# Interface mutations in a nanobody designed against CutB

The target is the glyceraldehyde dehydrogenase medium chain (CutB) of *Sulfolobus acidocaldarius*.

Target sequence: MYPPEFSYVRAESLQEALKFLEGNDNTRPLAGGQSLIPMLKLRVLSPDYILDINRLNELNYVKTSLNGVSIGALTRYHDILSNDIVKSKVPLMHHATRTIGDMQVRNMGTIGGAISNADPASDMPVVLTALNATIILSSASGSRSVKALDFFKGPFTTDTNKGELVTQIEVPVLDGYKTVYKKVVRRAGDYALASVALAIKLKGNEIEDIKLAYGGVHDKPFRAMEVEKNVIGKKLNDDLVKDIASKVSSQINPPSDHRGSSWYRREVVKVLTMKAFKEVA

Starting nanobody, numbered sequentially along the chain: QVQLVESGGGVVQPGRSLRLSCAASGFTFSNTFMGWYRQAPGKQRELVAWIWPRGGSTYYADSVKGRFTISRDNSKNTMYLQMNSLKPEDTAVYYCARGNMSLPDTFDYWGQGTQVTVSS

This is the structural model for those sequences.
């Protein structure tokens, strides 16, 4: 009995999906194409049900909101990359989406699926953590909002409760910020060794505000909150950037695997940090 | 070469405790994401718990949360699973697994397993 044993169910409306999740434990929502839920992960997770939500077109949108940009959870990476609102108002997200190098992944992947999966090396969780975006979780009984800083709990682990589904992401517009997203891959097609998302607002050469997050180098997206607070009001220069890089490198907890040691990932983080600040200076 | 050797399994009565050990060699254990899986007869292998290196986070499946504790001793290259308040439904072969976050599979090496049987 070694192929996965599960029941496949397709929801035709959000209400139907939420009712199903409320009534049926051990259900995994399917968002995007089959390549986004590898069969090995299905066997590891061992769900009783796969709930296909791909027909919920009401969750596929990008629109302006009072304080930012609202993105439906079933919006594909391809659509995010080509969207003029995202490009103009949330350039950090646009740049990160461009680094997702596989056209098949971009055509099949959704923002809601990526953040619900919460892979530590994933790009979108890093962007949302840097922006401290608001994630909307819907259930049959209502909805609640969770900040990205509180949503990602660890590898493949989120703040999603039984019966809840990510339905919308609210992303703030950072007027006057310079942004950059960078990542290191060892080879084309490999997962990232490390990534950095930087948003910085400068008054002259002085740091007015800064948002700094890292992926692939911690159990969840790492927001360098202590470093951010300590550099507000300081003049941006090479010595400060070296200090930031050193402090972040000491605060992350990267794993070792066949692509790179923990030590090597710390060195990559230093280099990525310095390159990110050079691009915005 | 990578080796993961589980021990500590056995037959116990409901409500009792067992402590599983996983002795690791052939890689830098202290920097590696590690996990425990189990497989009951006729069932698919399921995640029980995982532990991040160097004092990072832990995870527990809902079925074991509050009863099981994962830990590691990097000086001994050993991961542990303390299993308290055991129930018949905990009966399974328990596997130690090495994490590899650079691969799609997330875990790339598995031990041979140790049998845990909870029966009255």
């Amino acid at each position: 009995m070694y192929p996965p044993e599960f029941s496949y169910v397709r929801a035709e409306s959000l209400q139907e999906a939420l009712k199903f999740l409320e009534g049926n434990d051990n259900t995994r929502p399917l968002a995007g194409g089959q390549s986004l839920i590898p069969m090995l992960k299905l066997r590891v997770l061992s769900p009783d049900y796969i709930l296909d939500i791909n027909r919920l077109n009401e969750l596929n949108y990008v629109k302006t909101s009072l304080n930012g940009v609202s993105i439906g959870a079933l919006t594909r990476y391809h659509d995010i990359l080509s969207n003029d609102i995202v490009k103009s108002k949330v350039p950090l997200m646009h740049h990160a989406t461009r680094t997702i190098g596989d056209m098949q992944v971009r055509n099949m992947g959704t923002i809601g699926g990526a953040i619900s999966n919460a892979d530590p090396a994933s790009d979108m969780p890093v962007v949302l953590t840097a922006l401290n975006a608001t994630i909307i979780l819907s259930s049959a009984s209502g909805s609640r909002s969770v900040k990205a800083l509180d949503f990602f709990k660890g590898p493949f682990t989120t703040d999603t409760n039984k019966g809840e589904l990510v339905t919308q992401i609210e992303v703030p517009v950072l007027d006057g910020y310079k942004t950059v997203y960078k990542k290191v891959v060892r080879r084309a097609g490999d997962y990232a060794l490390a990534s950095v998302a930087l948003a910085i607002k400068l008054k002259g050469n002085e740091i007015e505000d800064i948002k700094l997050a890292y992926g692939g180098v911690h159990d969840k997206p790492f927001r360098a909150m202590e470093v951010e607070k300590n550099v507000i009001g300081k003049k941006l220069n090479d010595d400060l950037v070296k200090d930031i890089a050193s402090k972040v490198s000491s605060q992350i907890n990267p794993p070792s695997d066949h692509r790179g040691s923990s030590w090597y990932r710390r060195e990559v983080v230093k280099v990525l940090t310095m390159k990110a600040f050079k691009e915005v200076a | 070469q990578v080796q993961l050797v589980e021990s500590g399994g056995g037959v116990v009565q409901p409500g009792r405790s067992l402590r599983l050990s996983c002795a690791a060699s052939g890689f830098t254990f202290s920097n590696t994401f590690m996990g425990w899986y189990r497989q009951a007869p006729g069932k698919q292998r399921e995640l029980v718990a995982w532990i991040w290196p160097r004092g990072g986070s832990t995870y527990y499946a809902d079925s074991v949360k509050g009863r099981f504790t994962i830990s590691r001793d990097n000086s001994k290259n050993t991961m542990y699973l303390q299993m308290n308040s055991l129930k018949p439904e905990d009966t399974a072969v328990y596997y130690c697994a090495r994490g590899n976050m650079s691969l799609p599979d997330t875990f790339d090496y598995w031990g041979q397993g140790t049998q845990v049987t909870v029966s009255s």

All structures and binding effects described here are computed predictions rather than measurements.

## 1. Mutant N31E

N31, in the binder's CDR1, forms a backbone-to-backbone hydrogen bond with target S256 and rests against target S262. With N31E, predicted affinity is essentially unchanged, and the starting design remains the current lead.

Glutamate keeps the backbone bond and trades the S262 contact for packing and hydrogen bonding with S256. These changes may roughly cancel.

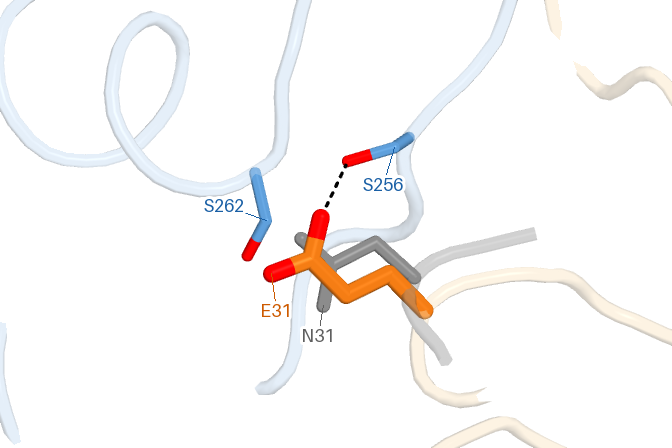
N31E beside target S256 and S262, with the old side chain in gray, the new one in orange and target residues in blue. Dashes in these pictures mark polar contacts in a single prediction; some don't hold up in repeat predictions, and the text doesn't count them.

## 2. Mutant S57R

S57R replaces a CDR2 serine whose backbone and hydroxyl both hydrogen-bond to target D219. The mutant is predicted to bind far worse and is set aside.

It cannot be placed reliably on the target. Although arginine complements aspartate in charge, it is probably too long to reproduce serine's close-range bonding.

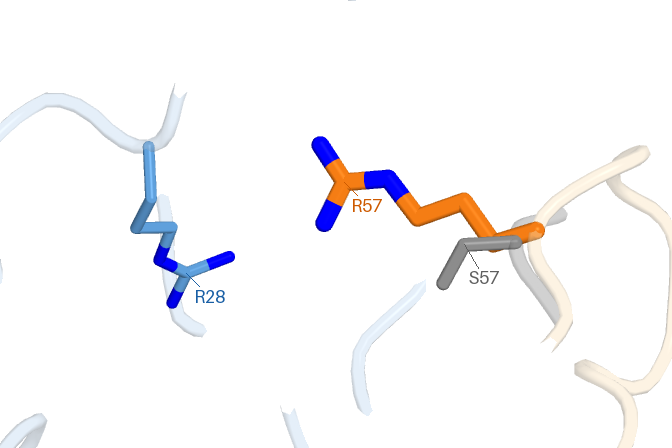
S57R with target R28, the previous binder overlaid on the new pose.

## 3. Mutant N31S

N31S shortens the binder side chain that lies by target S256 and S262. This mutation is expected to enhance affinity, and the mutant becomes the current lead.

Serine retains the backbone bond to S256 and adds a side-chain hydrogen bond to it. Glutamate bonds there too without benefit, so serine's advantage may lie in being small and uncharged.

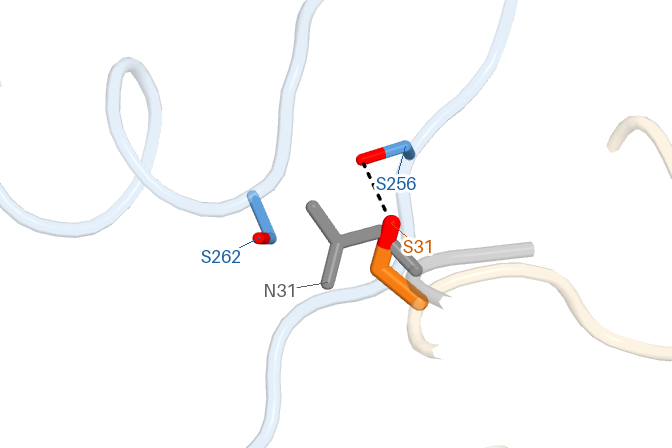
N31S beside target S256 and S262.

## 4. Mutant W52N/S102D

W52N/S102D alters CDR2 and CDR3 together. Binder W52 lies against target P155, H218, D219 and P255 and bonds to the backbone of target N253. Binder S102 hydrogen-bonds to target D257 and R265 and contacts R259. Predicted binding is far worse, so neither mutation is kept.

No dependable binding geometry emerges. Losing the large ring could be responsible, as could placing a carboxylate beside D257.

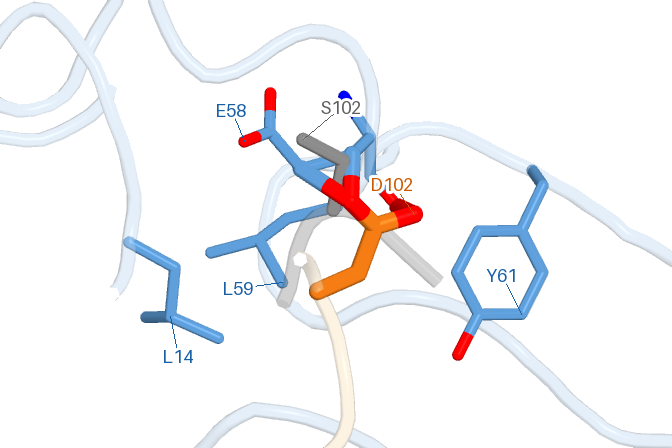
S102D with target L14, E58, L59 and Y61, the previous binder overlaid on the new pose.

## 5. Mutant L103N

L103N puts a polar amide in place of the CDR3 leucine that leans on target H258. It is expected to reduce affinity sharply, and the current lead stands.

The mutant's position on the target is uncertain. Since the two side chains are broadly similar in size, the loss suggests that nonpolar contact with the histidine ring matters.

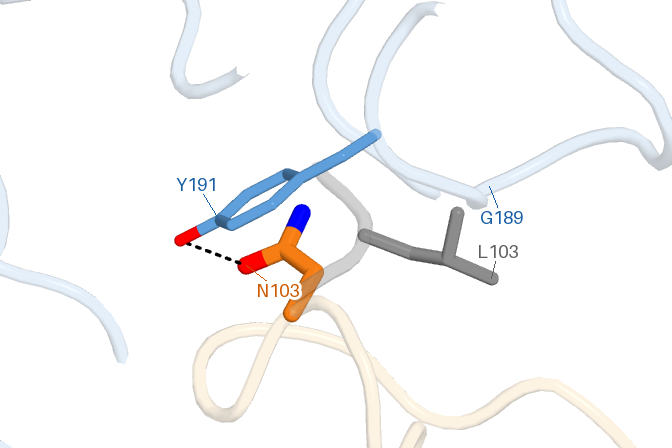
L103N with target G189 and Y191, the previous binder overlaid on the new pose.

## 6. Mutant W52Y/T106W

W52Y/T106W exchanges the binder ring lying among target P155, H218, D219 and P255, and enlarges a CDR3 threonine that only grazes target K41 and F156. Predicted to bind better, this mutant becomes the current lead, with N31S retained.

Binder Y52 preserves the ring packing and hydrogen-bonds to the target backbone at H218, D219 and N253. Binder W106 reaches a hydrophobic patch formed by target V44, L45 and F156. Both the added bonds and the greater nonpolar burial plausibly help, but their contributions cannot be separated.

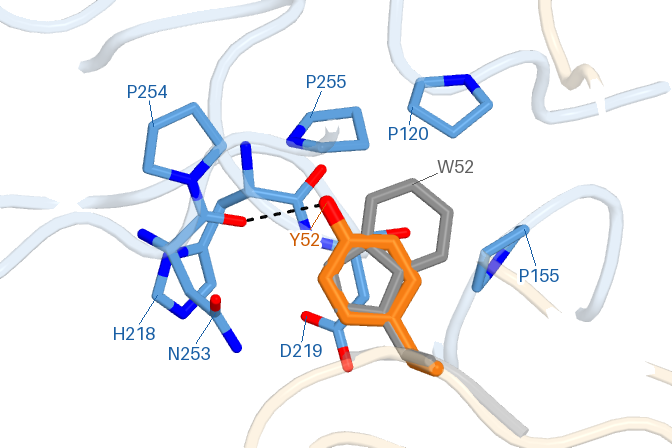
W52Y among target P155, H218, D219, N253 and P255.

## 7. Mutant M101L/W106F

Binder M101 touches target P120 and P155, while W106 covers target V44, L45 and F156. M101L/W106F is expected to reduce affinity greatly and is not carried forward.

Leucine contacts P155 and F156 but not P120, and phenylalanine no longer reaches L45. The hydrogen bond from binder S102 to target D257 also disappears. Both mutations preserve hydrophobic character, so reach and shape may be the problem.

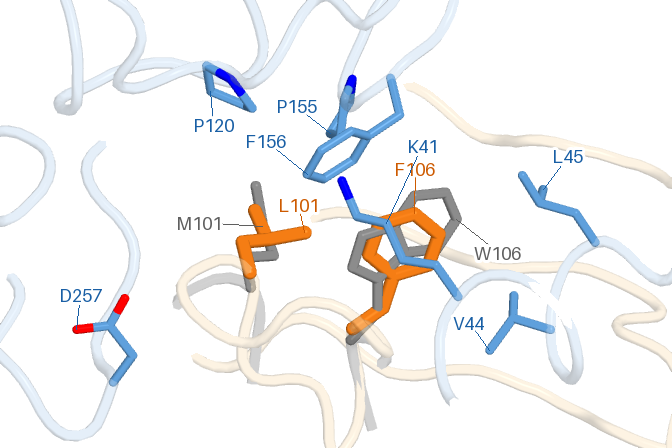
M101L/W106F with target V44, L45, P120, P155 and F156.

## 8. Mutant M101Y/P104L

M101Y/P104L replaces the binder methionine next to target P120 and P155, and the CDR3 proline resting on target I37 and L40. The pair is predicted to bind worse, leaving the current lead in place.

The nanobody shifts on the target. Its Y101 contacts target P120 and P255 and hydrogen-bonds to H218, D257 and R259, while its L104 meets target P38. Binder R54 loses its hold on target N253. Either accommodating the hydroxyl or removing proline's backbone constraint could cause the shift.

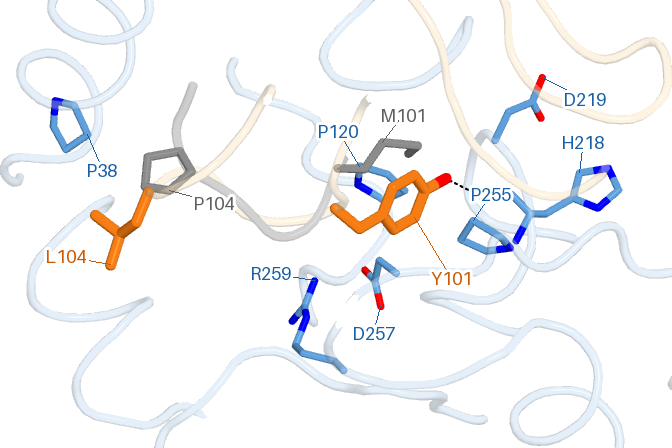
M101Y/P104L with target P38, P120, H218, P255, D257 and R259.

## 9. Mutant T32Y

T32Y enlarges a CDR1 threonine that makes only glancing contact with target S256. No clear change in affinity is expected, and the mutation is not retained.

Tyrosine settles against S256, but binder Y52 loses contact with target P255, and binder S57 loses its backbone bond to target D219. The gain in CDR1 may be offset in CDR2.

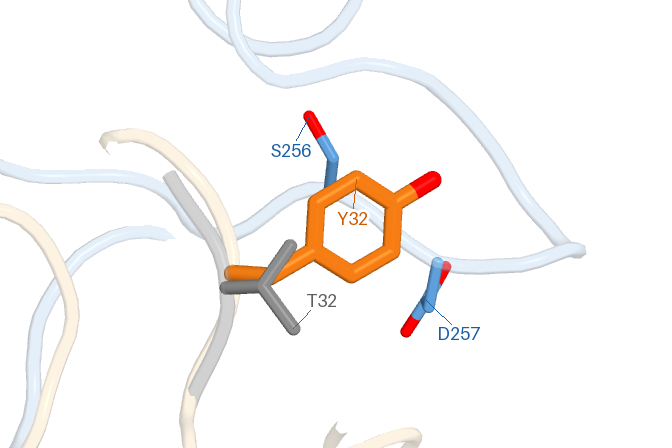
T32Y beside target S256 and D257.

## 10. Mutant T32H

T32H puts a smaller ring at the same binder position, where threonine brushes target S256. This mutant is predicted to bind about as well as the current lead, which stays.

Histidine lies against S256 and hydrogen-bonds to its backbone, yet the same CDR2 contacts are lost. Extra contact from this position seems to offer little net benefit.

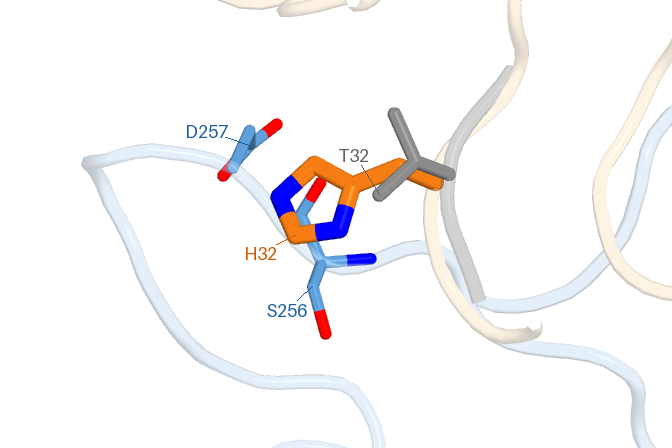
T32H beside target S256 and D257.

## 11. Mutant N100D/M101F

Binder N100 hydrogen-bonds to target H258, and its neighbor M101 contacts target P120 and P155. N100D/M101F is expected to enhance affinity, and both mutations join the current lead.

Aspartate bonds to both the side chain and the backbone of H258, although it sits near the like charge of target D257. Phenylalanine lies against target P155 and F156, good partners for an aromatic ring. Leucine touches the same residues in mutant 7, so those contacts alone do not explain the gain, and neither mutation can be credited separately.

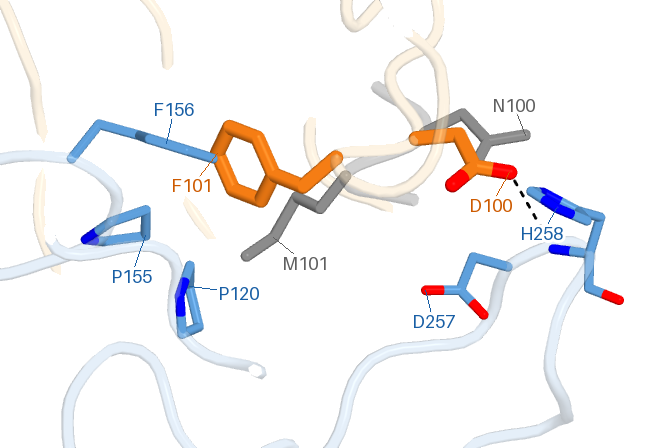
N100D/M101F with target P120, P155, F156, D257 and H258.

## 12. Mutant G56H/W106F

G56H/W106F adds a side chain to a CDR2 glycine that scarcely meets target D219, and shrinks the binder tryptophan now lying on target K41, V44 and F156. A large drop in affinity is predicted, and the mutant is discarded.

Histidine contacts and hydrogen-bonds to D219, but the binding pose moves. Phenylalanine now meets target L40, R43 and F156, and binder P53 and R54 lose their bonds to target N253. Bulk at position 56 may displace CDR2, though the smaller ring could also contribute.

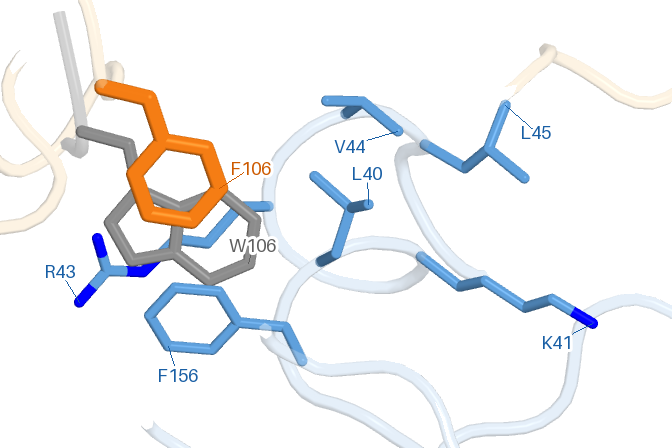
W106F in the double mutant, with target L40, K41, R43, V44, L45 and F156.

## 13. Mutant W106F

W106F alone changes the binder ring that covers target K41, V44 and F156. The mutant is predicted to bind worse, so tryptophan stays.

Phenylalanine touches the same residues but presumably buries less of their surface. The loss is milder than in mutant 12, suggesting that G56H adds a penalty there.

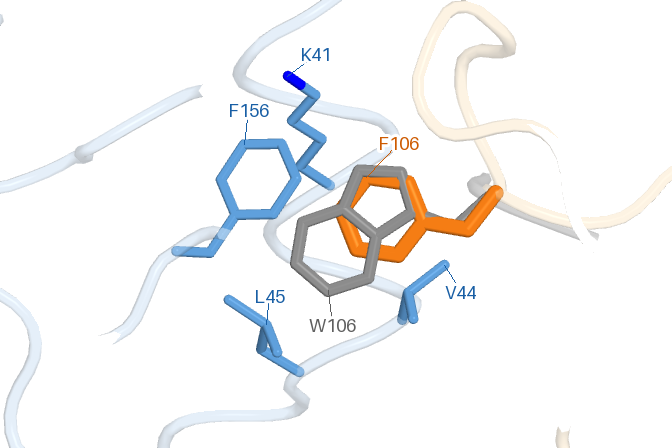
W106F with target K41, V44, L45 and F156.

## 14. Mutant S31L/Y52Q

Binder S31 hydrogen-bonds to target S256, while Y52 sits among target P155, H218, D219 and N253. S31L/Y52Q is expected to reduce affinity severely and is not adopted.

The modelled complex is too uncertain for contacts to be assigned. Loss of the serine hydroxyl may matter, as may loss of the aromatic ring, which mutant 4 also lacks.

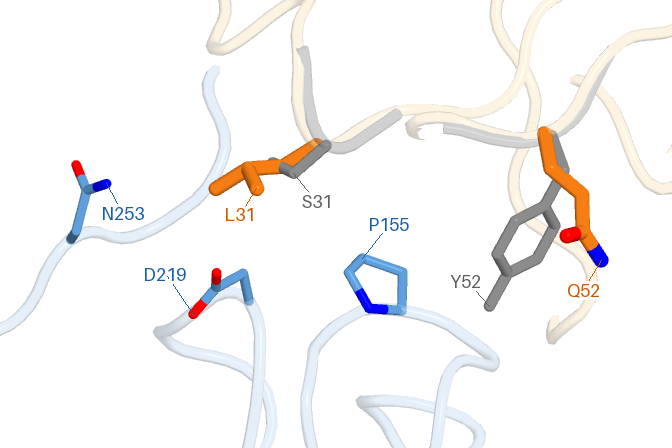
S31L/Y52Q with target P155, D219 and N253, the previous binder overlaid on the new pose.

## What the predictions favor

The best design overall is mutant 11, which carries N31S/W52Y/N100D/M101F/T106W. It is predicted to bind far better than the starting nanobody, with moderate confidence in the modelled interface.

Final sequence: QVQLVESGGGVVQPGRSLRLSCAASGFTFSSTFMGWYRQAPGKQRELVAWIYPRGGSTYYADSVKGRFTISRDNSKNTMYLQMNSLKPEDTAVYYCARGDFSLPDWFDYWGQGTQVTVSS

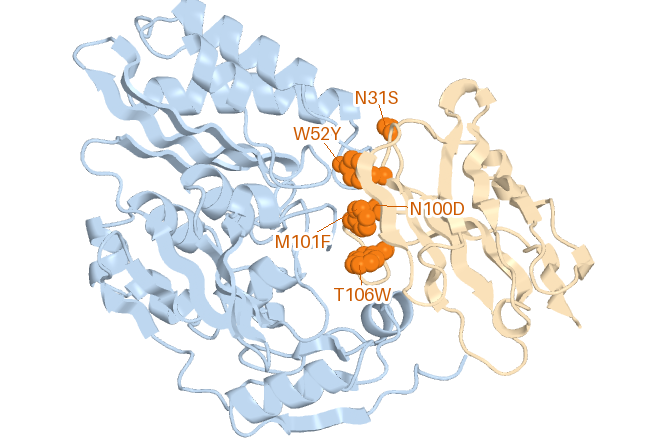
The final complex, with the target in pale blue, the binder in pale orange and side chains that differ from the start as orange spheres.

The predictions favor aromatic binder residues on the target's nonpolar surfaces. Tryptophan is preferred to phenylalanine at 106, over target K41, V44 and F156. Binder Y52, by target P155 and H218, and binder F101, on target P155 and F156, also appear suitable, though each is supported only as part of a pair.

Along the target's polar loops, the favored binder residues are compact hydrogen-bonding ones: serine 31 for target S256, serine 57 for target D219 and, less certainly, aspartate 100 for target H258. That histidine also appears to need a nonpolar partner such as binder L103.

In the binder, the predictions argue against arginine at 57, asparagine at 103, a smaller ring at 106 and probably bulk at 56. Paired mutations add weaker warnings against losing the ring at 52, placing an acid at 102 or replacing proline 104. Larger residues at 32 bring no expected gain.